Designing a nanobody against an LprI-like domain

The target is a lysozyme inhibitor LprI-like N-terminal domain-containing protein from Oceanospirillales, possibly just one domain of it. The binding site is mostly helical and rich in acidic side chains. All structures and binding effects described here are computed, and none is measured.

Target sequence: MNKMISLLFAFVSLSAFATDAAPDCQNATTTMEINQCALLQLEMAEAEMYRYLDAALNDHEADASLVESIQLAQEAWEGYREAHCDAVYTQWRDGTIRGVMSLSCKKQLTQARTHTLWASFLITMEGESSLPEPEH

Starting nanobody: EVQLQASGGGLVQAGGSLRLSCAASRSLYVLKAAGWYRQAPGKQRELVASIKRSGRKKYPDSVKGRFAISRDNAENTVYLQMNSLKPEDTAVYYCNTETDDDEDFWGQGTQVTVSS

Co-folded model of the target and the binder:
């Protein structure tokens, strides 16, 4: 006599990662704290840019050629940002602020890229957008 | 330093499906690429799937059309959907990330076993 369908729930437990504590950027005063804050700001700008990129790819997902073109343009832009901000790093090579200058360069270019992605790919023919115009 | 936690392996019959997960300790957008590799006993580790932060994906011919990589940015998790599994897919599967400095970080392996 068959009985007892034990529904074994395969619980996939995601292990919690211990993340580093976020820096207190309103009170950052040491070089290490200022650099950590600049890195955090860059990472937030990058997350926002890729959120807009993903939205653009999704909005155009039925057009594989356009999706590929957007992705290739993004890869070329990533190379441009690296080279340009490496030049900024080189410009400041003798200063203790060289890291902050490079990170600030990357943040500024990333915020501009987010706006370009929005303007180029997220505005509908009716002038509506699935995401708001980026603030930067 | 990037910590990776791979899960979702197990035993499945040929023709079946599994979904692997890889949770990262950092945002996937700060990582140049993420991917899955596998290693069967006595063989070299081989690429199974990769995704660049641009969203571009790459697969070897051996799994193309059967495997699909994806990511969830809110959960910092990369997935590998494995369909139409074959006994030759039996291996330890490892997730990997690459940073802008070309450093590689590896998760622990998860065993996938496909019975005939």

Numbering runs sequentially along each chain, not by an antibody scheme. Substitutions are always in the binder, and the residues they contact are the target's. Each step is compared with the working design, the best so far.

Step 1. What follows from Y29M + R53V? In CDR1, Y29 rests on A47 and Y50 and hydrogen-bonds to D54. In CDR2, R53 forms a salt bridge with E78 and packs and hydrogen-bonds with Y50. Prediction: The pair is strongly disfavored by the calculation, and no reliable binding mode emerges. Losing an aromatic ring and a charge pair together probably weakens both loops' hold around the target's Y50.

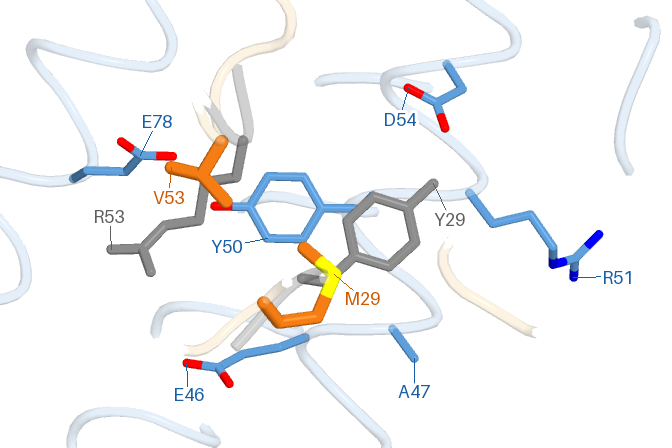
Y29M + R53V near target A47, Y50, D54 and E78, with old side chains gray, new ones orange and target residues blue. These views use one predicted model apiece and draw its polar contacts as dashes; the text follows the consensus of the predictions, so the two can differ.

Step 2. How does R26I + R53L + S54L + G55N fare? R26 pairs with E43 and R53 with E78, while S54 hydrogen-bonds to E75 and the G55 backbone to Q71. Prediction: The calculation strongly disfavors it and cannot place the binder with confidence. Greasy side chains likely make poor partners for these carboxylates.

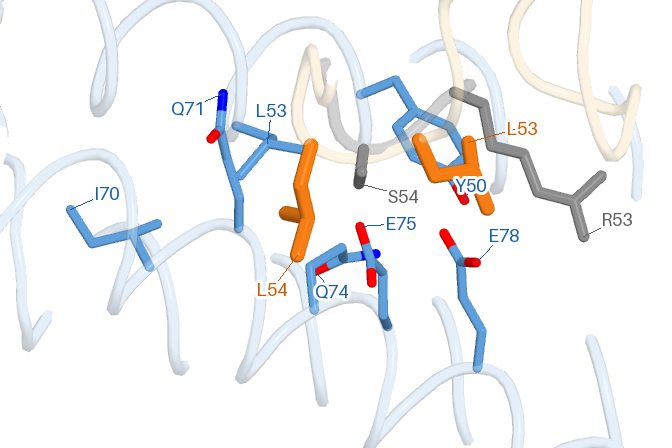
S54L and R53L laid onto the earlier pose, near target Y50, Q74, E75 and E78.

Step 3. What about R53E + G55R? R53 engages Y50 and E78, and G55 meets Q71 through its backbone. Prediction: This is disfavored. E53 keeps the packing and hydrogen bond with Y50 but brings a negative charge close to E78, a probable cost. R55 reaches Y50 and L57 and pairs with D54, yet binder framework residues R71 and N73 lose their bonds to that aspartate.

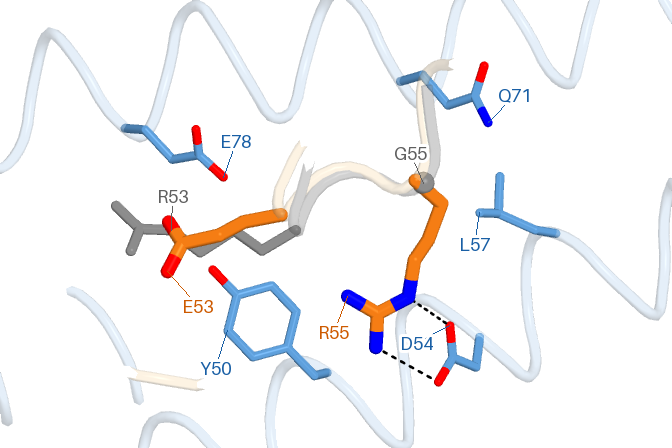
R53E + G55R beside target Y50, D54, L57, Q71 and E78.

Step 4. Where does Y29R + K52R lead? Y29 touches A47, Y50 and D54, and K52 in CDR2 pairs with E75. Prediction: The calculation favors it, and it becomes the working design. R29 lies against Y50 and pairs with D54, while R52 adds packing to the E75 salt bridge. The binder shifts, giving up the salt bridges from its R26 and R71. Arginine's broad, charged tip plausibly suits this acidic surface, though neither substitution can be credited alone.

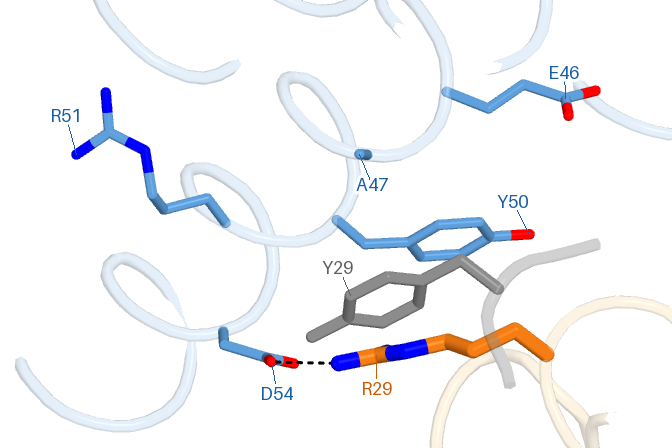
Y29R near target A47, Y50 and D54.

Step 5. What does R29W + G55A do? R29 contacts Y50 and D54, and the G55 backbone bonds to Q71. Prediction: The pair is neither favored nor disfavored, so the working design stays. In a shifted pose, W29 covers E46, A47 and Y50 and hydrogen-bonds to E46, while A55 keeps the backbone bond. Binder R71 regains D54. The wider packing may simply offset R29's lost salt bridge.

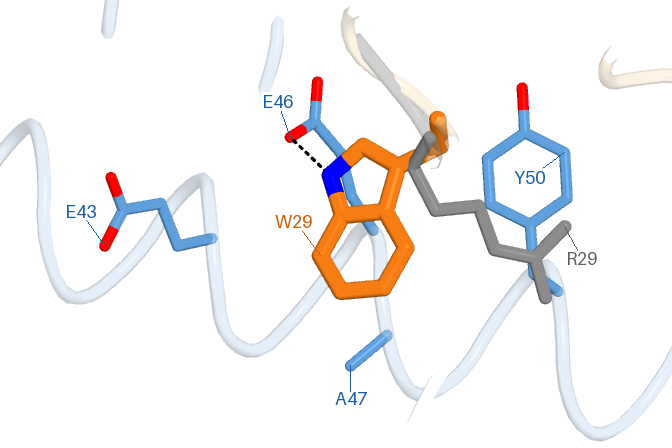
R29W near target E46, A47 and Y50, with the old binder laid onto the new pose.

Step 6. And R29W + L31F + G55A + D104Q? R29 again starts on Y50 and D54, and G55 on Q71. L31 in CDR1 and D104 in CDR3 have no lasting target contact. Prediction: Favored by the calculation, all four are carried forward. W29 and binder R71 behave as in step 5, and A55 grazes L57 and Q71. The comparison points to L31F, D104Q or both, although neither touches the target steadily. They may support the loops or reduce charge repulsion.

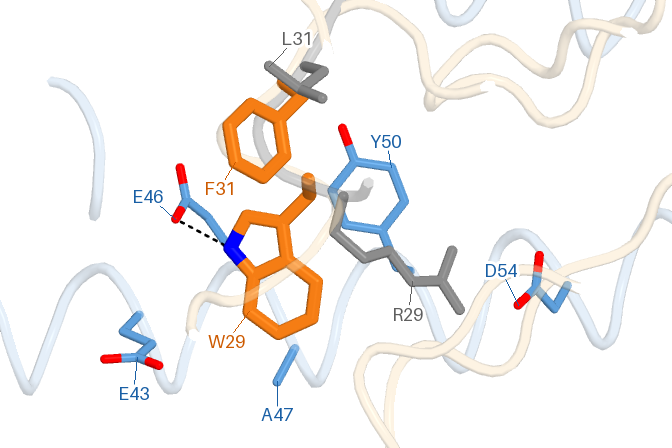
R29W and L31F, with target E46, A47, Y50 and D54.

Step 7. How does A33T + D102G compare? Neither A33 in CDR1 nor D102 in CDR3 has a regular partner on the target. Prediction: The calculation favors the pair, which joins the working design. The new residues also lack steady contacts, so the interface offers no explanation. Shedding a negative charge may help against an acidic target.

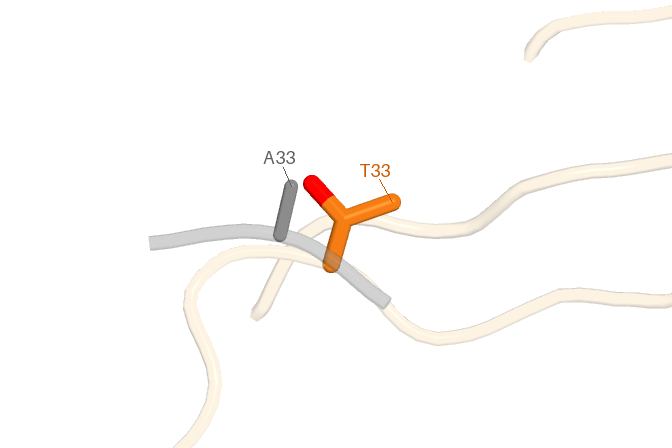
A33T, with no target residue close enough to draw.

Step 8. What comes of K58D + D101Y? Neither K58 in CDR2 nor D101 in CDR3 contacts the target consistently. Prediction: The result is strongly disfavored. Y101 packs against E82 and hydrogen-bonds to it, but the binder moves, taking A55 off Q71 and R56 off Q71 and L72. The new contact seems a poor exchange for that CDR2 hold, and the charge reversal at 58 may add to the cost.

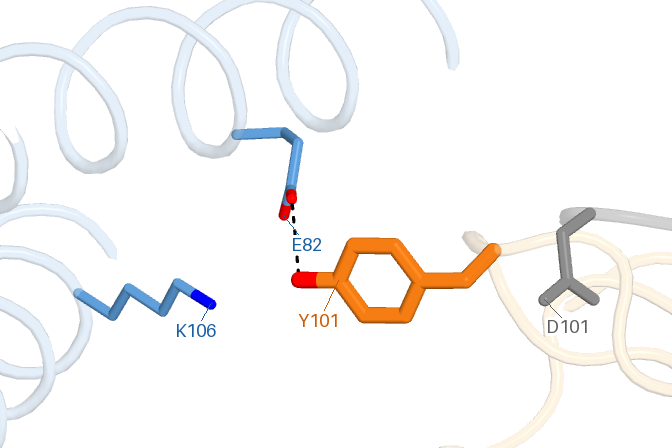
D101Y near target E82 and K106.

Step 9. What happens with S27V + R53Y + S54G + R56N? S27 in CDR1 has no steady partner, R53 pairs with E78, S54 hydrogen-bonds to E75, and R56 pairs with E75 while lying on Q71 and L72. Prediction: The calculation weighs heavily against this set and finds no dependable pose. Removing two positive charges and a hydroxyl probably dismantles CDR2's hold on the glutamates.

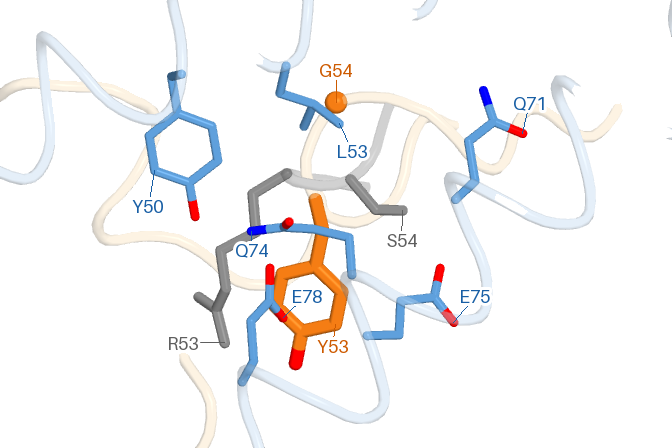
R53Y and S54G laid onto the earlier pose, near target Y50, E75 and E78.

Step 10. How is W29Y + R52K + A55G + K58N judged? W29 spans E46, A47 and Y50, R52 pairs with E75, A55 bonds to Q71, and K58 has no steady contact. Prediction: It is disfavored by the calculation. Y29 packs on the same residues but lacks the E46 hydrogen bond, while K52 and G55 only brush their partners. Several small losses likely add up.

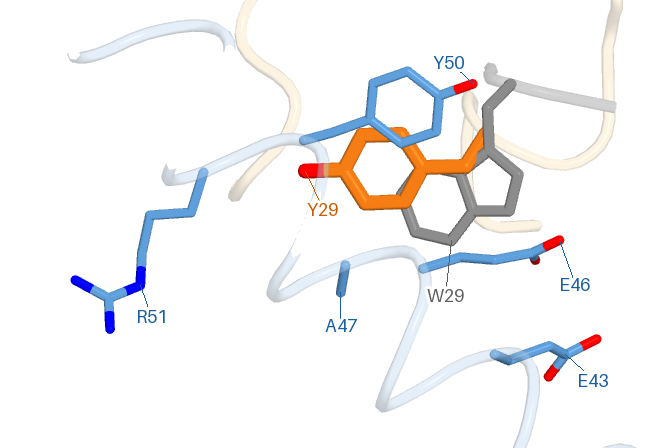
W29Y near target E46, A47 and Y50.

Step 11. What of R52Y + R53Y? These arginines pack against and pair with E75 and E78, respectively, and R53 also lies on Y50. Prediction: The double substitution is strongly disfavored, leaving no trustworthy pose. Tyrosine offers bulk and a hydroxyl, but apparently cannot replace both positive charges.

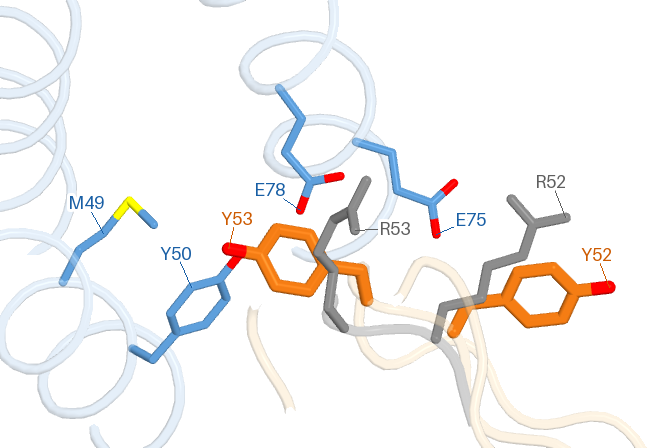
R52Y + R53Y laid onto the earlier pose, near target Y50, E75 and E78.

Step 12. How does R26S + R52S turn out? R26 no longer has a steady partner, whereas R52 holds E75. Prediction: The calculation strongly disfavors the pair. S52 scarcely reaches E75, and the binder shifts, with R56 finding E68 and S54 gaining a backbone bond to Q71 but leaving Q74. Serine is probably too short and lacks the charge to stand in for R52.

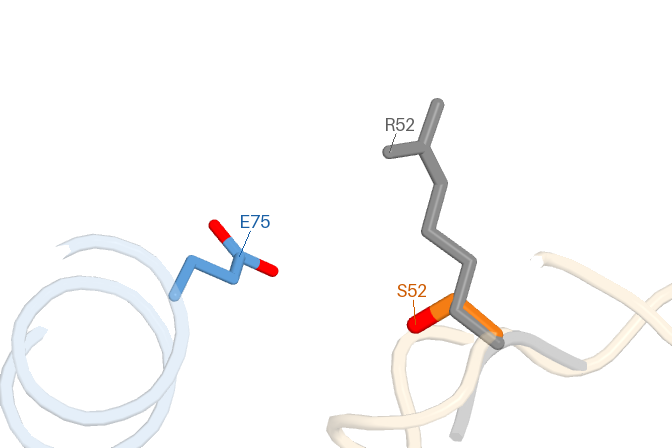
R52S near target E75, with the old binder laid onto the new pose.

Step 13. What does W29Y + A55G do by itself? W29 packs from E46 to Y50, and the A55 backbone bonds to Q71. Prediction: This pair is disfavored. G55 retains its bond, but Y29 touches only A47 and Y50, and R53 stops packing on E78. The smaller ring's loss of E46 is a plausible cause, though glycine may also loosen CDR2.

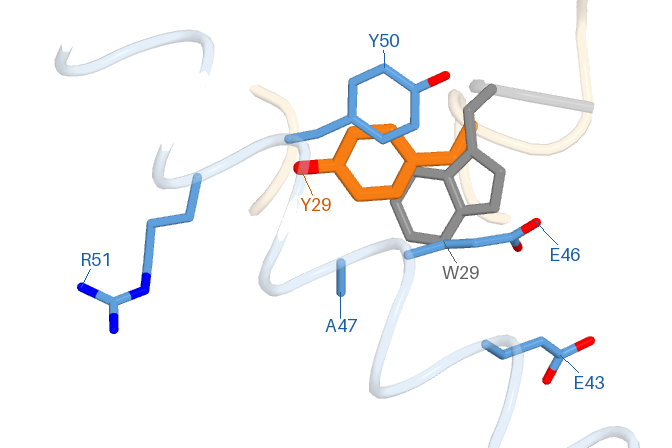
W29Y with target E43, E46, A47 and Y50.

Step 14. What results from W29P + R52H? W29 engages E46, A47 and Y50, and R52 engages E75. Prediction: The calculation disfavors it. P29 keeps only Y50, H52 touches E75 without a salt bridge, and R56 slips off L72. Proline's small ring and histidine's mostly neutral one likely do only part of each job.

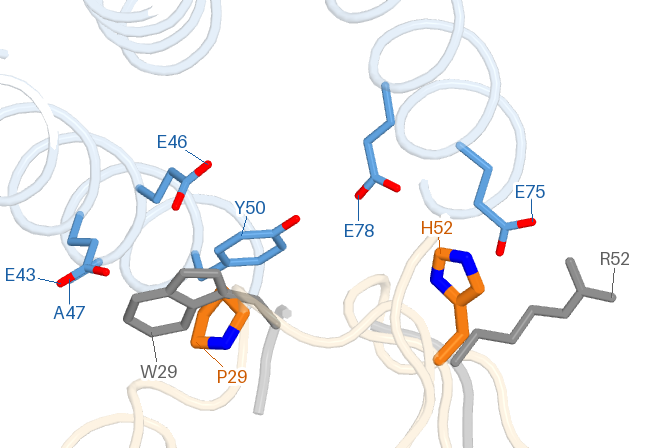
W29P + R52H near target E46, A47, Y50 and E75.

Step 15. Where does W29Y + A55G + T99D + G102D land? W29 touches E46, A47 and Y50, and A55 touches Q71. T99 and G102 in CDR3 have no steady partners. Prediction: It is strongly disfavored. Y29 and G55 make the same contacts as in step 13, and neither aspartate contacts the target steadily. The larger penalty suggests that added acid in CDR3 hurts, perhaps through long-range repulsion.

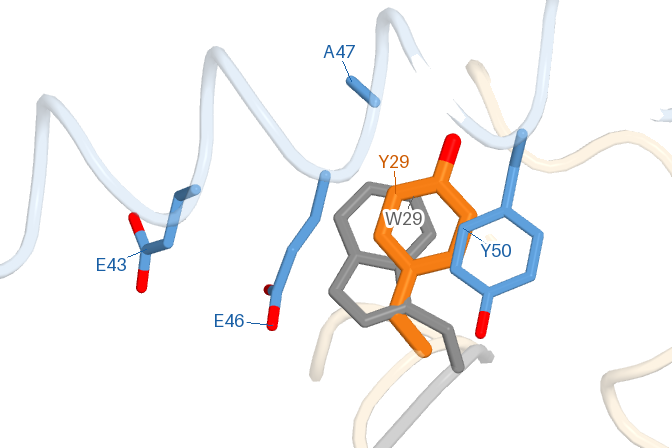
W29Y beside target E46, A47 and Y50.

Step 16. And S27G + W29R + A55G + R56G? S27 has no regular partner, W29 covers E46, A47 and Y50, A55 bonds to Q71, and R56 contacts Q71, L72 and E75. Prediction: Strongly disfavored by the calculation, this variant has no convincing placement. Arginine at 29 and glycine at 55 both appeared in step 4's working design, so suspicion falls on the loss of R56 or on added flexibility.

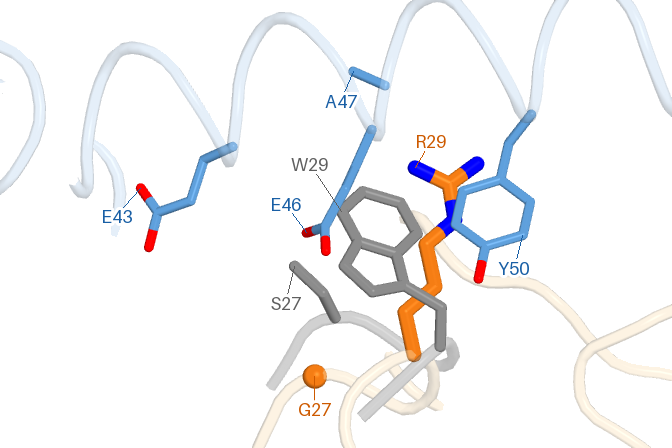
W29R and S27G near target E46, A47 and Y50.

Step 17. What is the effect of L28M + W29Y + R52K + T99D? W29 hydrogen-bonds to E46 and R52 pairs with E75, while L28 in CDR1 and T99 lack steady contacts. Prediction: The set is disfavored. Y29 packs without that hydrogen bond, K52 hardly meets E75, and binder R71 loses D54. Binder D100 and D101 also come near the target's E82, probably adding repulsion.

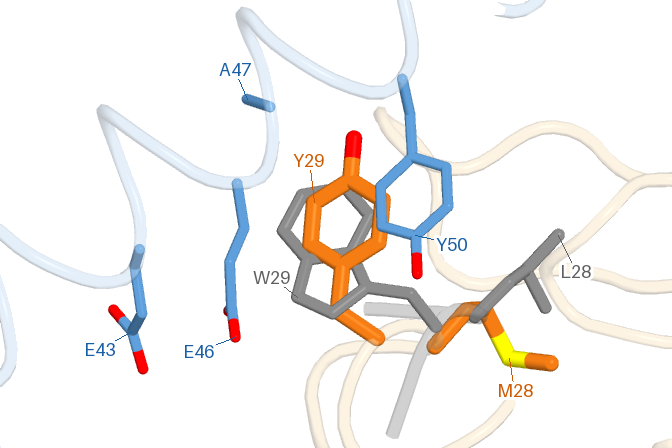
W29Y and L28M near target E46, A47 and Y50.

The best design overall comes from step 7. It differs from the start by Y29W + L31F + A33T + K52R + G55A + D102G + D104Q, is strongly favored over it, and has a confidently predicted interface.

Final nanobody: EVQLQASGGGLVQAGGSLRLSCAASRSLWVFKTAGWYRQAPGKQRELVASIRRSARKKYPDSVKGRFAISRDNAENTVYLQMNSLKPEDTAVYYCNTETDDGEQFWGQGTQVTVSS

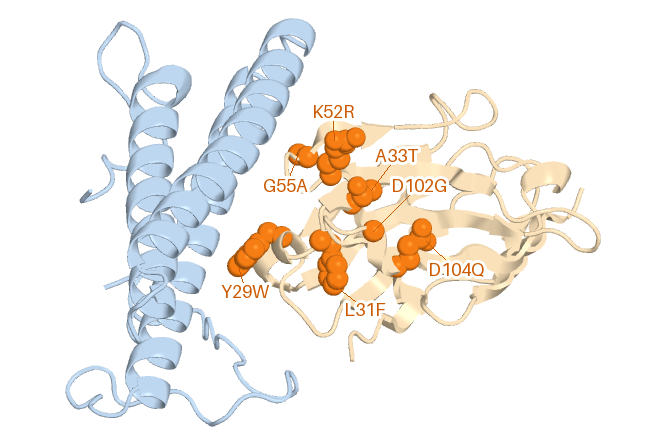
The final complex, with the target pale blue, the binder pale orange and side chains that differ from the start as orange spheres.

What does this target want from a binder? The predictions favor tryptophan at binder position 29, covering E46, A47 and Y50 and hydrogen-bonding to E46, although arginine there did about as well in one comparison. In CDR2 they favor arginines at 52 and 56 facing E75, and at 53 facing E78 and Y50. Between these, S54 hydrogen-bonds to E75 and a small residue at 55 offers its backbone to Q71. Framework R71 completes the interface by pairing with the target's D54.

The predictions weigh against stripping positive charge from CDR2, replacing W29 with tyrosine or proline, adding acid to CDR3, and gaining an outlying contact at CDR2's expense. Because the substitutions always came in groups, these preferences for single positions remain inferences.